Researcher: The target is an Arm DNA-binding domain-containing protein from Bacteroidales: MKNEKSTFSVLFYLKKDKMKKNGLVPIHARITINGKQTQFNTKLEVFETNWKSGRAIGKSMEIQRLNSMLDDIKANIRSHFHNQLMRDSYVTPESVKNALLGKEEEANTRALKKFPCSFLKN

The starting minibinder is: SPDEGLDIDEQIFDALERGDVAELRRLKRKYMAKGYTFKDFVDMVEAVVAQDENGLLVAAAEYLKELLAEYAALQQ

Folding the sequences together gives this model.
């Protein structure tokens, strides 16, 4: 096991104050690194009665699929954490979240490239 | 505007991560006043401690032991 100084955890939890009228509750991910945290909406939902201790509970295929998606999200978060730590010796919850969600940032950057070259003249 | 509207769950997560046991005891009462059970609170604390991969949340782990003992006593 590597001797790591950085703390790292991922917690899935229900945003209970955002329960929908049909009873489904959004699942949020909380990333904690070195005493700082951020969170984001996974876009996954579950009934509170099908949730315990950071996991969906039940035997249905839909519950099994949900837990598999949560596992995939955590694995992706961990991969970004380790890549950033090794590359930069520096990582924050926000930098990991932004990398995980990066397709939206790439789209915004491409929109900025439509900027006319005449604005670059002095 | 969702400013200071931290979910009570998030306040509990913050207190666990900084090891603030006095605040956790206060938050437990607030949590149960909202209609959640003591077992619901214990399960939440257990989830946070279980995700502590490097074992750095020592105070939270000690608090969990206290909660589990209290819960066991209530089951008699």
């Amino acid at each position: 096991m590597k001797n790591e100084k950085s703390t790292f955890s991922v917690l899935f939890y229900l945003k209970k104050d955002k329960m929908k009228k049909n009873g489904l509750v959004p699942i949020h991910a909380r990333i904690t690194i070195n005493g700082k945290q951020t969170q984001f909406n996974t876009k996954l939902e579950v009934f509170e009665t099908n949730w315990k201790s950071g996991r969906a509970i039940g035997k249905s295929m839909e519950i099994q699929r949900l837990n598999s998606m949560l596992d995939d999200i955590k694995a992706n978060i961990r991969s970004h954490f380790h890549n950033q730590l090794m590359r930069d010796s520096y990582v924050t919850p926000e930098s990991v979240k932004n990398a995980l969600l990066g397709k939206e940032e790439e789209a915004n950057t491409r929109a900025l490239k439509k900027f006319p070259c005449s604005f670059l003249k002095n | 505007s969702p400013d200071e509207g931290l979910d009570i769950d998030e306040q509990i997560f913050d207190a666990l991560e900084r090891g603030d046991v006095a605040e956790l005891r206060r938050l437990k009462r607030k949590y149960m006043a909202k209609g959640y059970t003591f077992k619901d609170f214990v399960d939440m604390v257990e989830a946070v401690v279980a995700q502590d991969e490097n074992g750095l949340l020592v105070a939270a782990a000690e608090y969990l032991k206290e909660l589990l003992a209290e819960y066991a006593a209530l089951q008699q």

Modeller: All structures and binding changes here come from computation on predicted interfaces, not from measurement.

Researcher: N54G replaces a binder loop asparagine that grazes target Ser6, Thr7 and Phe8. Should this variant bind worse than the starting design?

Modeller: No, it is predicted to bind about the same, so the start remains the running best. Gly54 makes no steady contact, suggesting the asparagine adds little here.

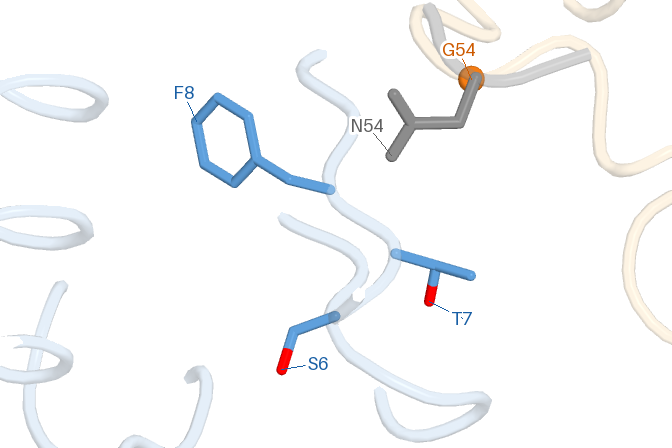
N54G beside target Ser6, Thr7 and Phe8, with the old side chain gray, the new orange and target residues blue. Throughout, dashed lines are the polar contacts of just the one model drawn; the description keeps to bonds found in a majority of the models.

Researcher: E10K and D43G come together. In helix 1, binder Glu10 hydrogen-bonds to and lies against target Tyr13 and salt-bridges Lys15; in helix 3, Asp43 pairs with target Lys52. Does this variant bind less well?

Modeller: Yes, far less well in the prediction, with no reliable pose. Losing two acids facing lysines may be responsible, but neither substitution is isolated.

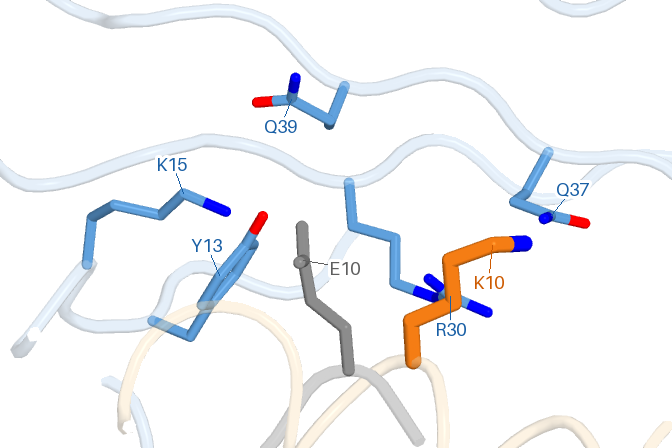
E10K laid onto the earlier pose, near target Tyr13, Lys15 and Arg30.

Researcher: Binder loop residue Gly5 brushes target Asp17. Does G5E bring stronger binding?

Modeller: No, predicted binding roughly matches the running best, so glycine stays. Glu5 finds no lasting partner, probably because it lies at the interface's edge.

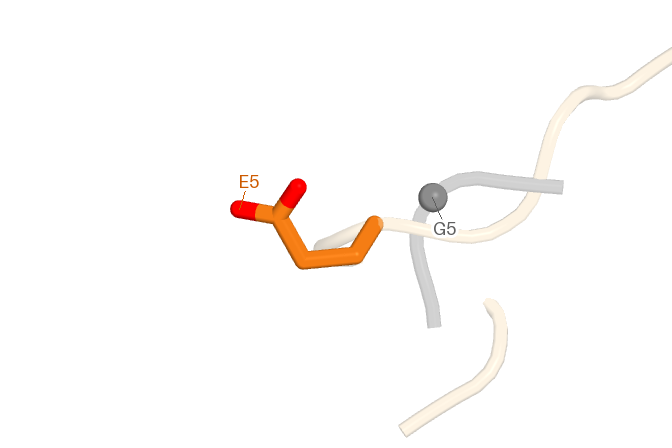
G5E, with no target residue close enough to draw.

Researcher: E53I removes a binder loop glutamate that salt-bridges target Lys74 and Arg78. Should we expect worse binding?

Modeller: Yes, it is predicted to be worse. Ile53 rests against target Phe8 and Arg78, with a backbone hydrogen bond to Phe8, while binder Tyr31 loses its bond to target Lys16. The new packing apparently cannot replace charge pairing with those basic helix residues.

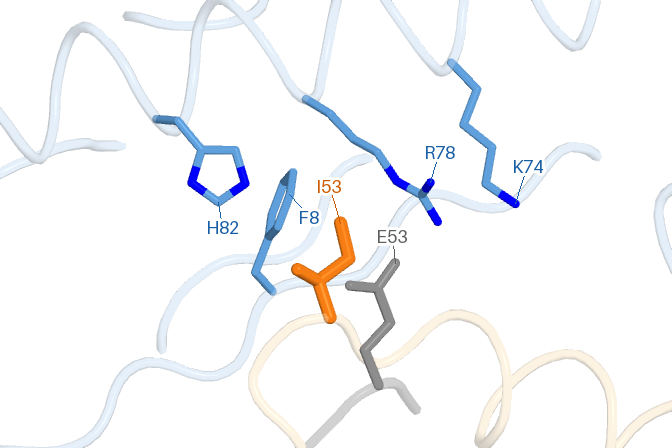
E53I among target Phe8, Lys74, Arg78 and His82.

Researcher: In helix 3, binder Gln51 lies against target Leu11 and hydrogen-bonds to Lys74. Does the Q51S variant bind less well?

Modeller: No, it is predicted to bind better and becomes the running best. Ser51 only skims target residues Phe8 through Leu11, but binder Glu53 now meets target Phe8, and binder Asn54 meets target Lys5. In this setting, the smaller side chain may let the neighbouring loop settle closer.

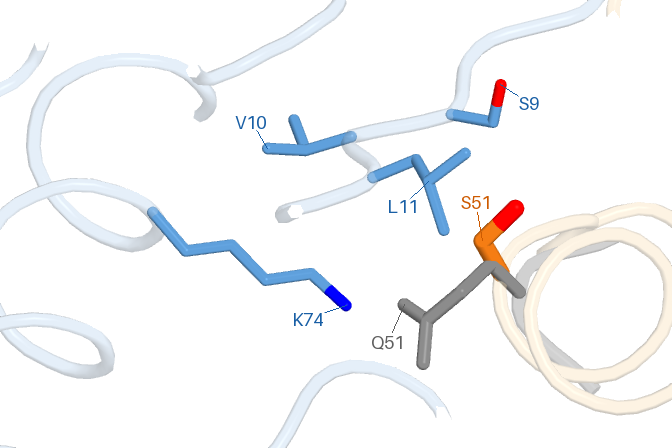
Q51S near target Ser9, Val10, Leu11 and Lys74.

Researcher: Binder Phe13, in helix 1, nestles against target Leu11, Tyr13 and Arg30. Does F13W strengthen binding?

Modeller: No, predicted binding weakens greatly, and no dependable pose emerges. The larger indole probably overfills the space among those strand residues.

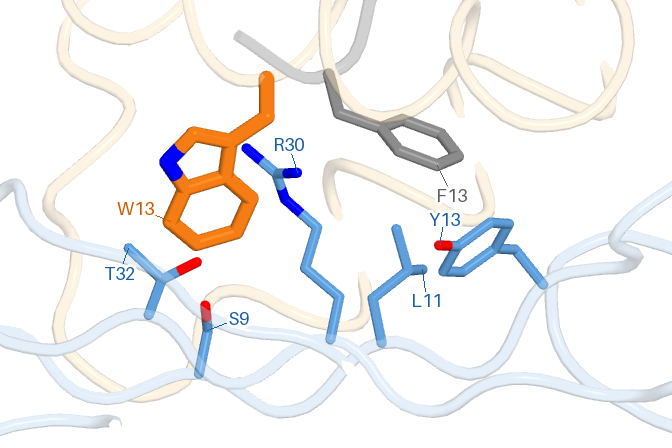
F13W laid onto the earlier pose, by target Leu11, Tyr13 and Arg30.

Researcher: E17D shortens a helix 1 glutamate that salt-bridges target Arg30 and both touches and hydrogen-bonds to Thr32. Should it bind worse?

Modeller: Yes, the prediction is worse. Asp17 retains both polar interactions but loses the packing against Thr32, and binder Asn54 leaves target Lys5. Reach seems to matter as well as charge.

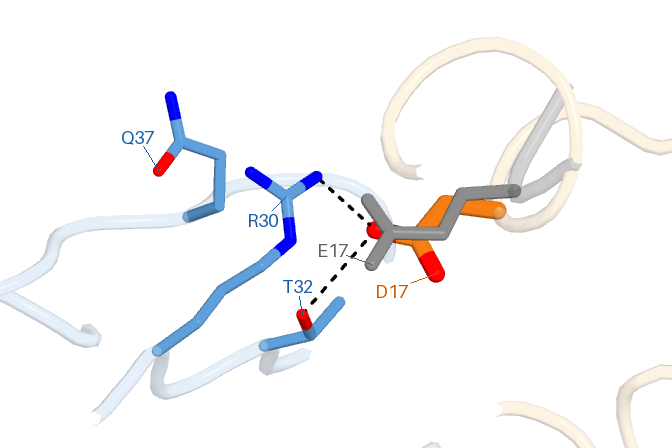
E17D with target Arg30, Thr32 and Gln37.

Researcher: F13V removes the binder's ring from target Leu11, Tyr13 and Arg30, while D52L replaces a loop aspartate grazing target Ser9. Does the pair bind less well?

Modeller: Yes, far less well as modelled, without a trustworthy pose. Valine may underfill the site that tryptophan seems to crowd, though Leu52 could contribute.

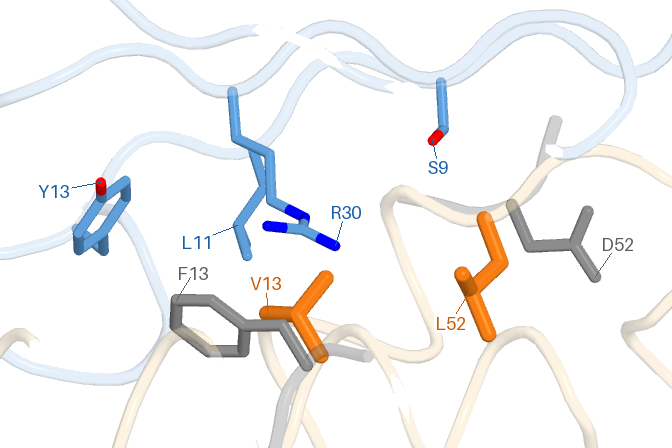
F13V and D52L laid onto the earlier pose, near target Ser9, Leu11, Tyr13 and Arg30.

Researcher: E10Q and E17L neutralize two binder acids, the first contacting target Tyr13 and Lys15, the second Arg30 and Thr32. Does stronger binding result?

Modeller: No, computed binding is much weaker, and the placement is uncertain. Neither replacement can form a salt bridge, a plausible cause, although their effects cannot be separated.

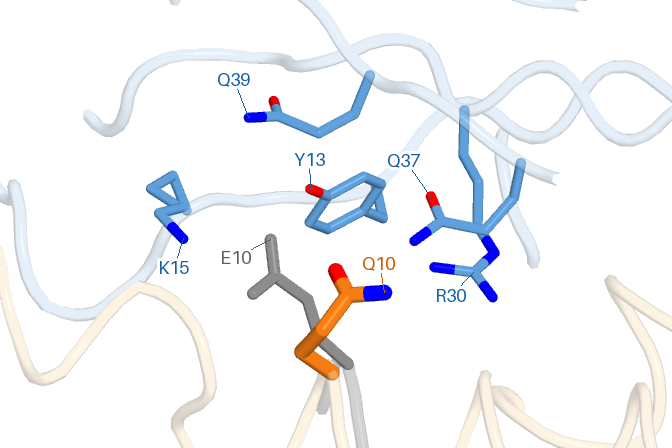
E10Q laid onto the earlier pose, beside target Tyr13, Lys15 and Arg30.

Researcher: Binder Asp14, in helix 1, salt-bridges target Arg30. Should D14N bind worse than the running best?

Modeller: No, it is expected to bind better, and joins Q51S in the running best. Asn14 hydrogen-bonds to Arg30. Binder Asp9 and Asp40 gain salt bridges to target Lys15 and Lys16 respectively, and binder Glu17 bonds to target Gln37, though some contacts go, including binder Glu10's packing against target Tyr13. With Glu17 already pairing with Arg30, a neutral amide may ease the crowding of negative charges.

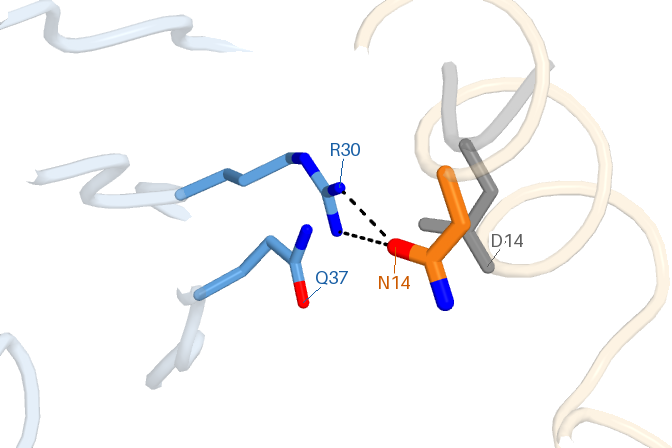
D14N beside target Arg30 and Gln37.

Researcher: Binder Glu17 now pairs with target Arg30 and hydrogen-bonds to Thr32 and Gln37. Does the E17F variant bind less well?

Modeller: Yes, the predicted loss is large. Phe17 leans on target Thr32 and Gly35, but its ring supplies neither the charge nor the hydrogen bonds this polar patch appears to need.

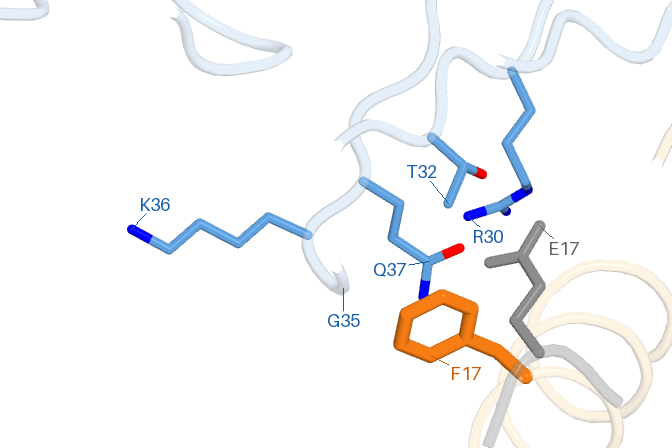
E17F near target Arg30, Thr32, Gly35 and Gln37.

Researcher: E17L replaces that same glutamate, and L56F enlarges a binder loop leucine resting on target Thr7. Do they bring stronger binding?

Modeller: No, modelled binding weakens sharply. Leu17 lies against target Gly35, Lys36 and Gln37, while Phe56 stays on Thr7. Binder Asn14 switches its hydrogen bond from target Arg30 to Gln37, and binder Glu46 loses target Lys52. Depriving Arg30 of two partners is a likely cause, though L56F may share responsibility.

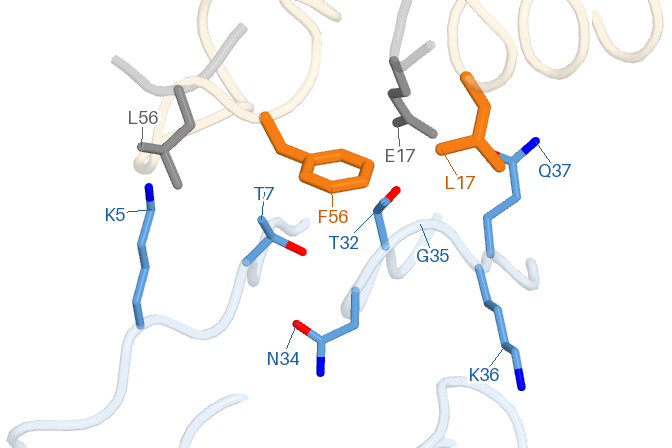
E17L and L56F with target Thr7, Thr32, Gly35, Lys36 and Gln37.

Researcher: N14T comes with E53M. Binder Asn14 hydrogen-bonds to target Arg30, and binder Glu53 pairs with target Lys74 and Arg78. Should this variant bind worse?

Modeller: Yes, it is predicted to be worse, and the pose shifts. Thr14 has no stable contact. Met53 lies along target Phe8, Ser9, Val10, Lys74 and Arg78, with backbone hydrogen bonds to Phe8 and Arg78. As with isoleucine, packing may not repay the lost charge, but N14T confounds that reading.

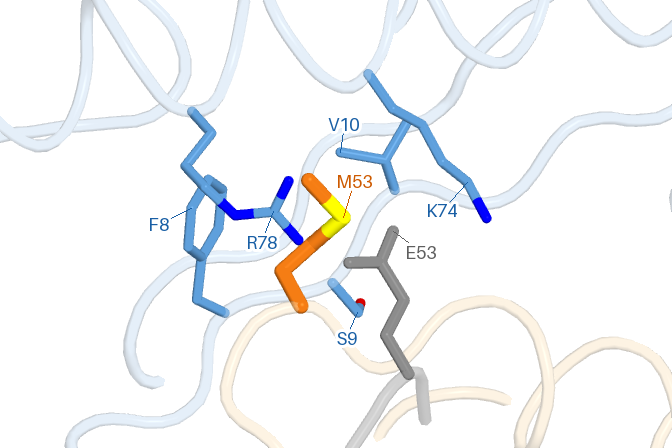
E53M with the old binder laid onto the new pose, near target Phe8, Val10, Lys74 and Arg78.

Researcher: F13Q and N14E replace the binder's ring on target Leu11, Tyr13 and Arg30 and its amide bonded to Arg30. Does this variant bind less well?

Modeller: Yes, far less well by prediction, with no convincing pose. Losing aromatic packing and restoring an acid at position 14 could both hurt.

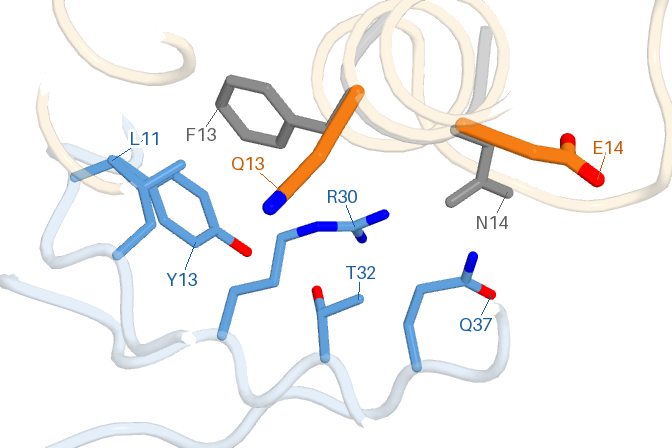
F13Q and N14E laid onto the earlier pose, by target Leu11, Tyr13 and Arg30.

Researcher: V48A and S51Q both alter helix 3. Binder Val48 brushes target Leu11, and Ser51 skims target Ser9, Val10 and Leu11. Do they strengthen binding?

Modeller: Yes, stronger binding is predicted, making this the running best. Ala48 still grazes Leu11. The restored Gln51 fits against target Leu11 and Ser53 and hydrogen-bonds to the Phe12 backbone, whereas originally it reached Lys74. Binder Asn54 also bonds to the target's Phe8 backbone. Alanine may give glutamine room to sit differently, which would explain why serine is favored beside valine, but neither substitution is isolated, and Asn14 is now present too.

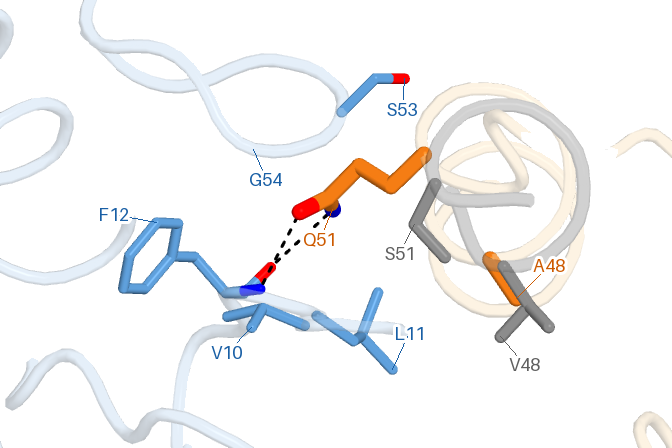
S51Q and V48A beside target Leu11, Phe12 and Ser53.

Researcher: Binder Glu10 now hydrogen-bonds to target Tyr13, salt-bridges Arg30 and touches Gln39. Should E10T bind worse?

Modeller: No, it is predicted to bind about the same, and the running best stands. Thr10 merely brushes target Arg30 and Gln37. The contacts do not explain this tolerance, which cautions against blaming position 10 alone for the earlier paired losses.

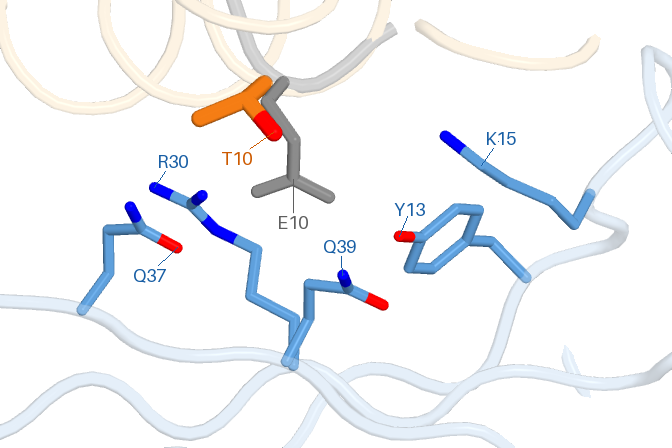
E10T among target Tyr13, Lys15, Arg30, Gln37 and Gln39.

Researcher: Which design ranks best overall?

Modeller: The one carrying D14N and V48A, with Gln51 restored. It is predicted to bind far better than the start, with a confidently modelled interface: SPDEGLDIDEQIFNALERGDVAELRRLKRKYMAKGYTFKDFVDMVEAAVAQDENGLLVAAAEYLKELLAEYAALQQ

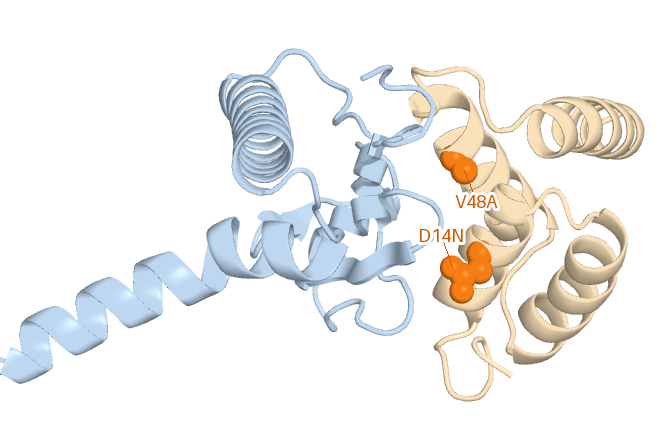
The final complex, with the target pale blue, the binder pale orange and side chains differing from the start as orange spheres.

Researcher: What does this target want from a binder?

Modeller: The predictions favor a helix 1 matched to the target's strands: Phe13 against target Leu11, Tyr13 and Arg30, a neutral Asn14 bonding to Arg30, and a full-length Glu17 reaching target Arg30 and Thr32. On helix 3 they favor small Ala48 together with Gln51, whose amide meets the target's Phe12 backbone. Binder acids face the surrounding lysines, notably Glu53 opposite target Lys74.

Binder positions 5, 10 and 54 each tolerate the single substitution tried. The predictions argue against enlarging Phe13, shortening Glu17, or making positions 17 or 53 hydrophobic. Smaller or polar replacements for Phe13 also look unfavorable, though that evidence comes only from paired substitutions.